Interviewer: The target is the TrbM protein from Pseudomonadaceae: MKLNKLLTSIWLGTLLVASVPAHAKDPCKTVLCMWGKLKGAGTVDNCDSAVSDYFDIIKKKKGKIRWSATADARQDFLDSCPAADSDKTKQINNKFGKLRG

The starting antibody Fv, numbered sequentially along each chain, is: VH: EVQLQESGPSLVKPSQTLSLTCSVTGDSVTNDYWSWIRKFPGNKLEYMGYIRLAGSSDYHPSLKSRISITRDTSKNQYYLQLNSVTTEDTATYYCASREDLVWGAGTTVTVSS VL: DIVLTQSPATLSVTPGDSVSLSCRASQSVDDDLHWYQQKSHESPRLLIKYASDLESGIPSRFSGSGSGTDFTLSINSVETEDFGMYFCQQDDDSPETFGGGTKLEIK

Predicted starting complex, target first:
Amino acid sequence: MKLNKLLTSIWLGTLLVASVPAHAKDPCKTVLCMWGKLKGAGTVDNCDSAVSDYFDIIKKKKGKIRWSATADARQDFLDSCPAADSDKTKQINNKFGKLRG
Amino acid sequence: EVQLQESGPSLVKPSQTLSLTCSVTGDSVTNDYWSWIRKFPGNKLEYMGYIRLAGSSDYHPSLKSRISITRDTSKNQYYLQLNSVTTEDTATYYCASREDLVWGAGTTVTVSS
Amino acid sequence: DIVLTQSPATLSVTPGDSVSLSCRASQSVDDDLHWYQQKSHESPRLLIKYASDLESGIPSRFSGSGSGTDFTLSINSVETEDFGMYFCQQDDDSPETFGGGTKLEIK
């Protein structure tokens, strides 16, 4: 059974305002933060969780990390940002998709 | 049970574009990564590329300048387009599920004048 | 590209014989190595995934072993339906590649 790795949360308590006691993943912020990392901007403020969201995507089978599958899942996460330029998300993932972080 | 069926022309002229369709049943085309693989005369296999869950594609480097893999979620199909074919593109073309490793029956395409 | 070299190219046997087919990779693919059977005019059928995991519905006379660069598909007591082509595939690194195949034929 195949899984879509994006979690969609239904938030009913605060209209049009995300309430985030558990960290909700934001692929568009991750694209921005990882692009900055690729271009050597160093650590950009407010990017720690967005960068961790990317590197925490890990695909395992038989207790081993499957780096090709991990890179695919990371690419899909970046591409779930509707505004993302596919050329940029591919460049990010070519550099970082098979790294632990 | 996932089932895949290739369709398209069996004969294409050199310099034309080869266009093939894979019809998927038993799963949604958005729930897997979907591949195109070809077998040349002489039984050599080449992995051509695949389309991911979010719709981006990855291609064999030797084909990257002339290949396109796309999908239509409303028809539950995905497609191969190979531009500027030569007789060296004569092969049996398979669609396949990348994660389940299930293959279609294949369709033989001859590139000839 | 990771080259997968299968040997022997042809293996002629009598039903009831036990055989081993080799697949060697030009660099480590860990256990990201899969085995297929393909009979004439049929689609490839997955036998073994991840070097050693027997696919559901495949007879237990098939087994796989190895990791890294050296892999073996074993068939205990070959049956008449087992004759055909066998090939390995790696998906550890892009581009994914296939071996040249081993033909299992009746002696």

Designer: Every structure and every effect on binding described here is computed, not measured.

Interviewer: What do VH Y33R, R52N and A54K do in the first round?

Designer: The modelled interface deteriorates sharply. In the parent sequence, VH Y33 hydrogen-bonds to target D72 and D76, VH R52 salt-bridges to D72, and VH A54 lies against D76 and D79. The variant cannot be placed reliably, so the cause stays unclear.

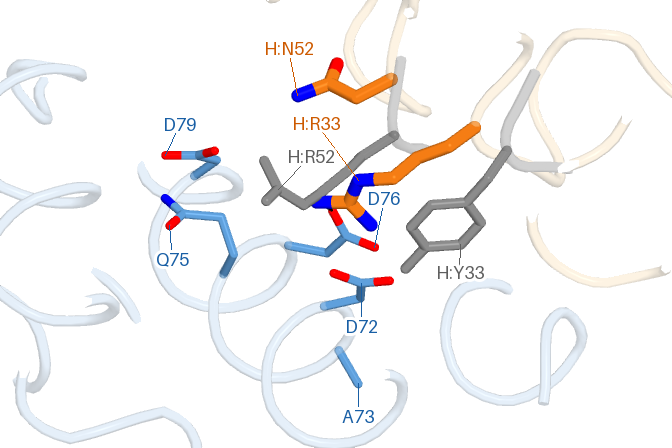
VH Y33R and R52N near target D72 and D76, with old side chains gray, new ones orange and target residues blue. Each close-up shows one of several predicted models, with close polar atoms joined by dashes; a bond that most other predictions lack is treated as absent in the text.

Interviewer: And VH Y50P and R52S with VL D93E?

Designer: Again it deteriorates badly, with no dependable binding position. The original VH side chains hold target D72, while VL D93 pairs with target K98. Proline and serine probably cannot reproduce that grip on D72.

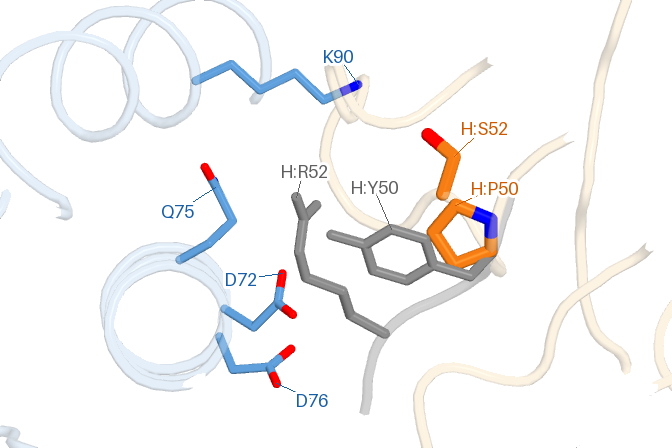
VH R52S and Y50P, overlaid on the earlier pose, near target D72 and Q75.

Interviewer: What about VH L53K alone?

Designer: The modelled interface improves, making this the parent sequence. Leucine rests against target D76 and bonds to it through the backbone, whereas lysine only grazes it. Contacts don't explain the gain, though positive charge may suit this acidic helix.

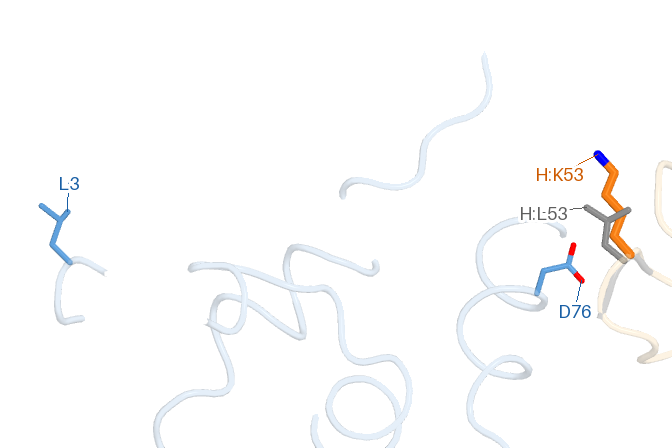
VH L53K with target L3 and D76.

Interviewer: And VH S57A?

Designer: The modelled interface holds about level, so the parent sequence stays. Both residues hydrogen-bond to target K90 through their backbone, which suggests the hydroxyl is dispensable.

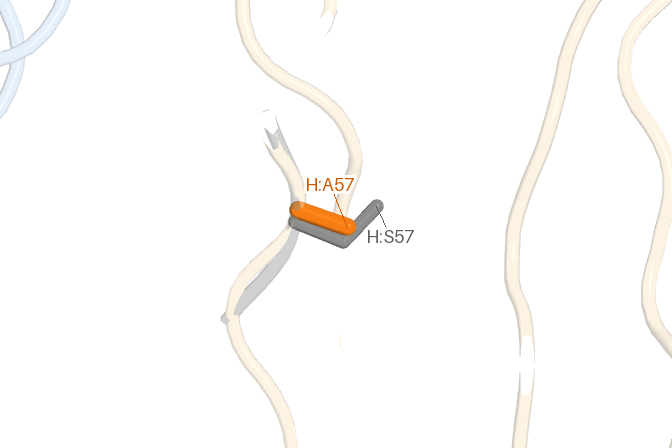
The VH S57A site.

Interviewer: How about VH S56K with VL D31E and D91L?

Designer: It deteriorates severely. VH K56 trades a hydrogen bond to target D79 for contact with S86. VL E31 keeps target R66 but swaps K62 for K64, and VL L91 remains peripheral. The antibody shifts, and VH Y50 loses target D72.

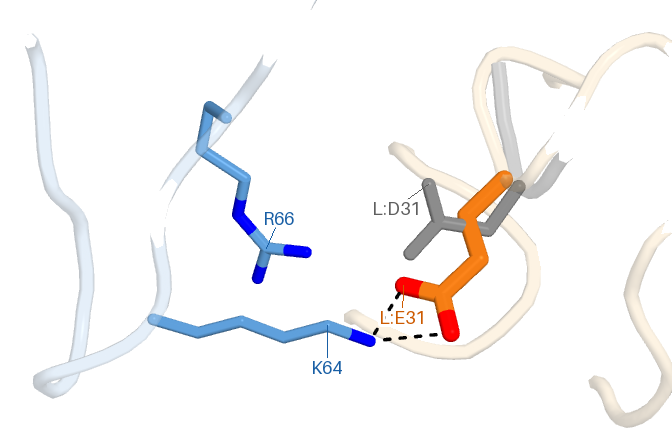
VL D31E near target K64 and R66, with the old binder overlaid on the new pose.

Interviewer: What follows from VH R52W with VL S52T and S94D?

Designer: A large deterioration, leaving the placement uncertain. Tryptophan cannot supply arginine's salt bridge to target D72. VL S52 had bonded to target K62 and VL S94 had skimmed K98, so those mutations may contribute too.

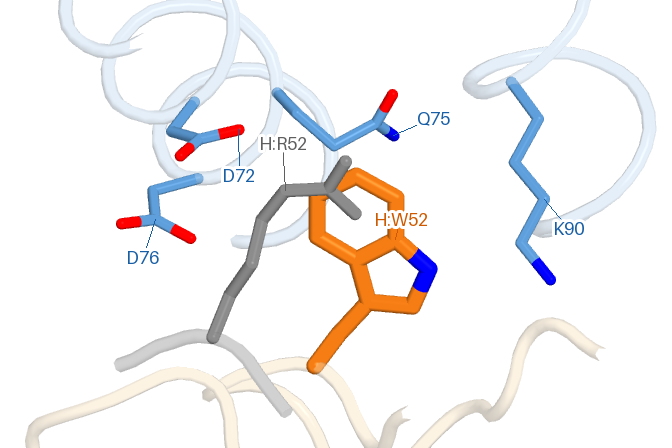
VH R52W near target D72, Q75 and D76.

Interviewer: And VH Y33R and R98E with VL D92N?

Designer: The modelled interface deteriorates greatly. VH R33 gives up target D76 and salt-bridges to D72, and the VL N92 backbone bonds to target K98. However, VH E98 loses arginine's bonds to target S68 and D72, plausibly because the acids repel.

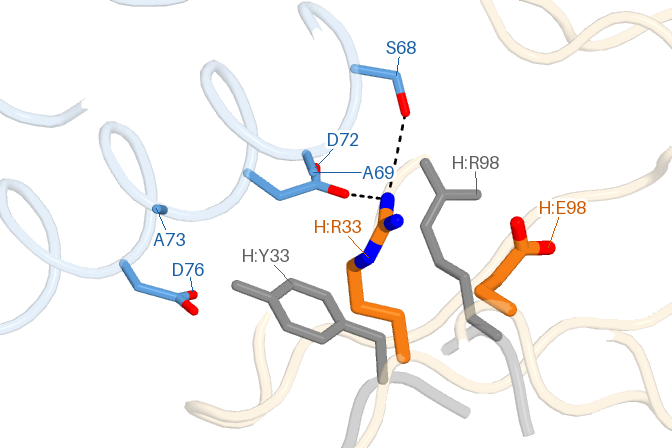
VH Y33R and R98E near target S68, D72 and D76.

Interviewer: What if VH K53L joins VH S56N and VL D53T?

Designer: It deteriorates steeply, and no trustworthy pose emerges. Besides undoing the earlier lysine mutation, this alters the VH partner of target D79 and removes a VL salt bridge to target K62. Their shares cannot be separated here.

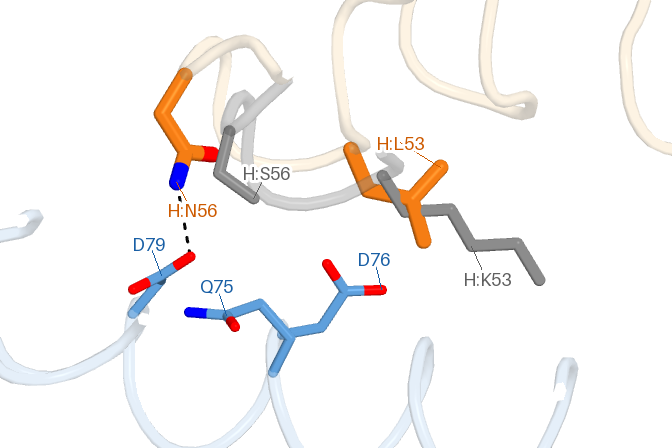
VH S56N and K53L near target D76 and D79.

Interviewer: How does VH S57A fare with VL D91S and D92Y?

Designer: The modelled interface improves, and all three enter the parent sequence. Contacts offer little explanation: both VL positions only brush target S68 before and after, and the VH backbone bond to target K90 fades. Since S57A alone changes little, shedding the VL acids may be what helps.

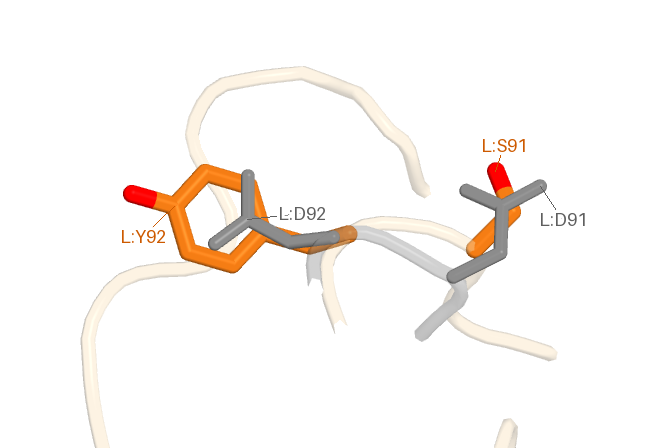
The VL D92Y and D91S sites.

Interviewer: Next, VH S56N with VL D53T and S91D?

Designer: It deteriorates heavily. VH N56 still bonds to target D79, and VL D91 stays marginal, but VL T53 loses the salt bridge to target K62. Backbone bonds from VH K53 and A54 to target D76 also disappear.

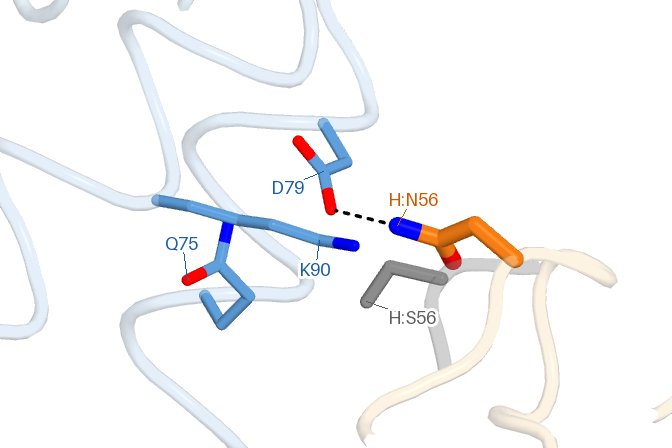
VH S56N near target Q75, D79 and K90.

Interviewer: And VL D53T by itself?

Designer: That suffices for a large deterioration. Threonine hardly reaches target K62, and VL Y50 loses its backbone bond to that lysine. The aspartate's charge appears to anchor this basic loop.

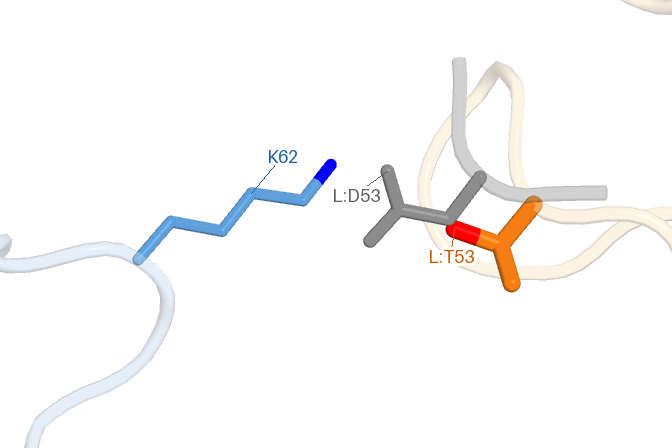
VL D53T beside target K62.

Interviewer: What about VH D58N with VL S91D and Y92D?

Designer: The modelled interface deteriorates, though less drastically. VH position 58 has no lasting contact either way, and VL position 92 stays peripheral. VL D91 gains a backbone bond to target S68, but VL Y50 releases target K62. The restored acids may be unfavorable, although D58N clouds the comparison.

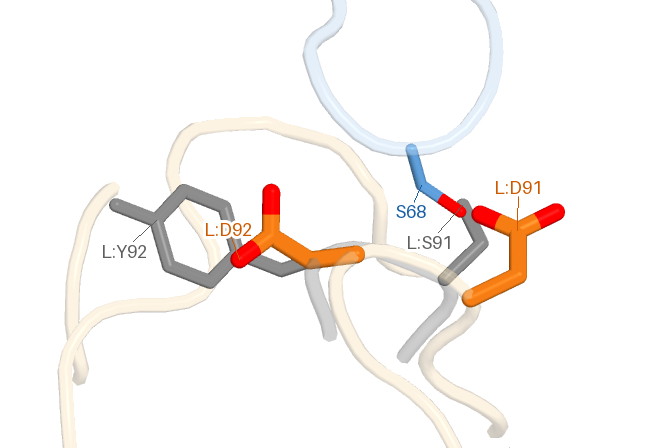
VL Y92D and S91D near target S68.

Interviewer: What does VH R52K do?

Designer: It makes the modelled interface deteriorate sharply. Lysine still touches target Q75 but loses D72, and the salt bridges from VL D31 to target K62 and VL D32 to target R66 also go. Charge alone seems insufficient; arginine's reach and branched hydrogen-bonding tip probably matter.

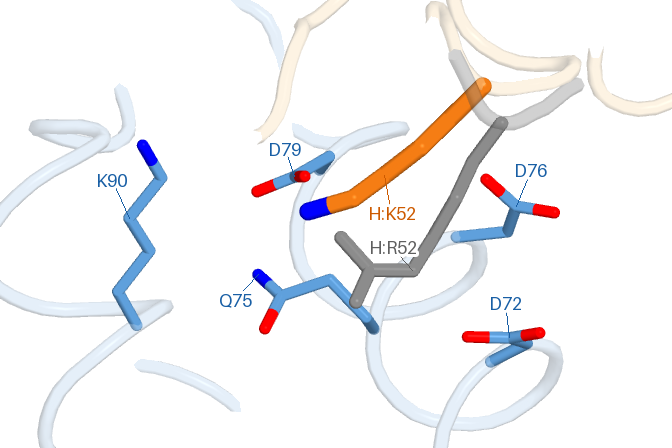
VH R52K near target D72, Q75 and D76.

Interviewer: And VH R52I and K53R with VL D53N?

Designer: The deterioration is large. VH R53 gains a salt bridge to target D76, but VH I52 loses the one to D72, and VL N53 touches target K62 without pairing charges. The new bridge apparently cannot compensate.

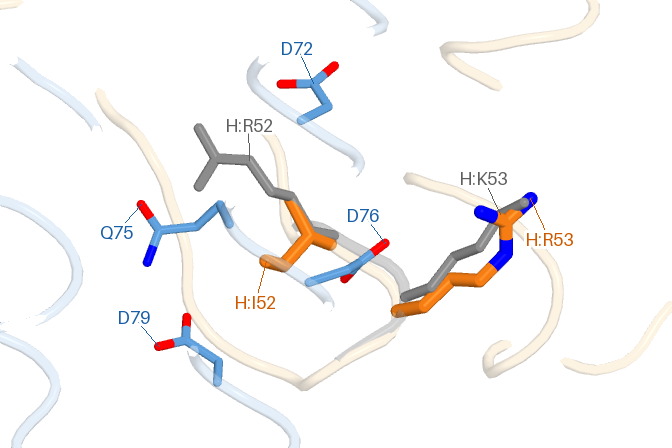
VH R52I and K53R near target D72 and D76.

Interviewer: How about VH R52K and S56N with VL Y50E?

Designer: The modelled interface deteriorates severely. VL E50 replaces broad aromatic contact along target K61, K62 and R66 with salt bridges to K61 and R66. VH N56 keeps target D79, but the antibody moves, and VH Y33, Y50 and K52 lose contacts with target D72.

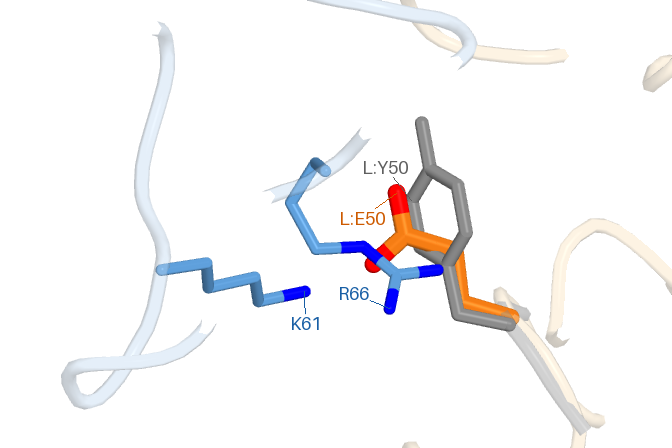
VL Y50E near target K61 and R66, with the old binder overlaid on the new pose.

Interviewer: What comes of VH Y33F with VL D30Y and S91G?

Designer: It deteriorates greatly. VL Y30 reaches target W67, and the VL G91 backbone bonds to target S68. Yet VH F33 lacks the hydroxyl that bonded to target D76, and VH R52 loses target D72. That hydroxyl may help organize the site, though this round doesn't isolate it.

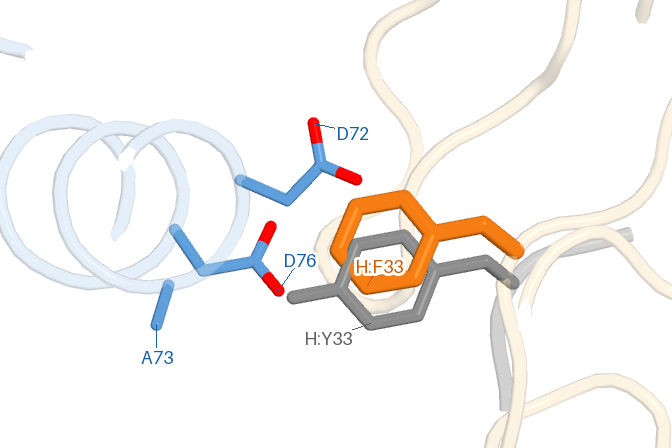
VH Y33F near target D72, A73 and D76.

Interviewer: And VH D32S with VL S52D and P95L?

Designer: The modelled interface improves, and all three join the parent sequence. VL D52 turns a hydrogen bond with target K62 into a salt bridge, while the other two positions have no persistent contact before or after. VH A57 and D58 also engage target K90, and VL S94 bonds to target S68. The K62 pairing is a plausible contributor, but is untested alone.

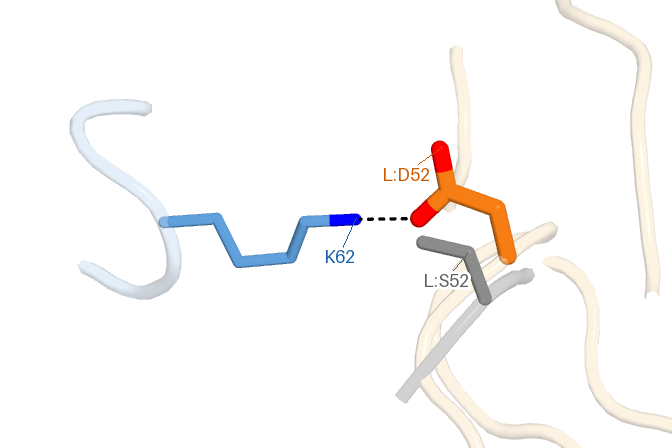
VL S52D beside target K62.

Interviewer: What about VH R52H with VL D31Q and D32Q?

Designer: It deteriorates drastically, with no reliable placement. VH R52 had paired with target D72, VL D31 with target K64 and R66, and VL D32 with R66. Largely neutral replacements probably undermine both charged patches.

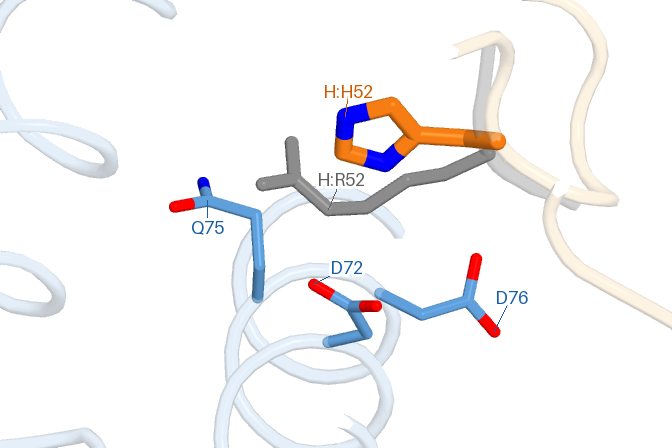
VH R52H near target D72, Q75 and D76.

Interviewer: Which design comes out best overall?

Designer: The one carrying VH D32S, L53K and S57A with VL S52D, D91S, D92Y and P95L. Its modelled interface improves greatly on the start, and its pose is predicted with confidence: VH: EVQLQESGPSLVKPSQTLSLTCSVTGDSVTNSYWSWIRKFPGNKLEYMGYIRKAGSADYHPSLKSRISITRDTSKNQYYLQLNSVTTEDTATYYCASREDLVWGAGTTVTVSS VL: DIVLTQSPATLSVTPGDSVSLSCRASQSVDDDLHWYQQKSHESPRLLIKYADDLESGIPSRFSGSGSGTDFTLSINSVETEDFGMYFCQQSYDSLETFGGGTKLEIK

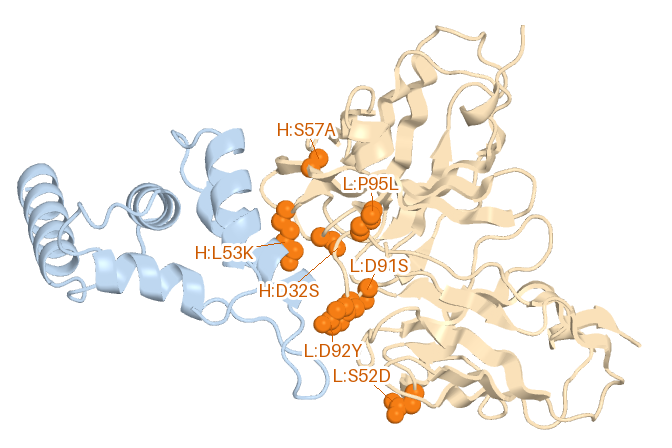
The final complex, with the target pale blue, the binder pale orange and mutated side chains as orange spheres.

Interviewer: So what does this target want from a binder?

Designer: The predictions favor complementing two oppositely charged patches. Against the target's acidic helix at D72, D76 and D79, they favor arginine at VH 52 and 98, tyrosine at VH 33 and 50, lysine at VH 53 and a small hydrogen-bonding residue at VH 56. Against the target's basic loop from K61 to R66, they favor aspartates at VL 31, 32, 52 and 53 around aromatic VL Y50, although VL D52 takes over from D53 as the partner of target K62 in the final model. At the edges, VH D58 and VL D93 pair with target K90 and K98 respectively, while VL 91 and 92 seem better uncharged.

The clearest things to avoid are replacing VH R52, even with lysine, and leaving target K62 without a close acidic partner. Most other preferences rest on contacts or combined mutations and are less certain. In these models, new salt bridges elsewhere do not rescue a disrupted network around target D72.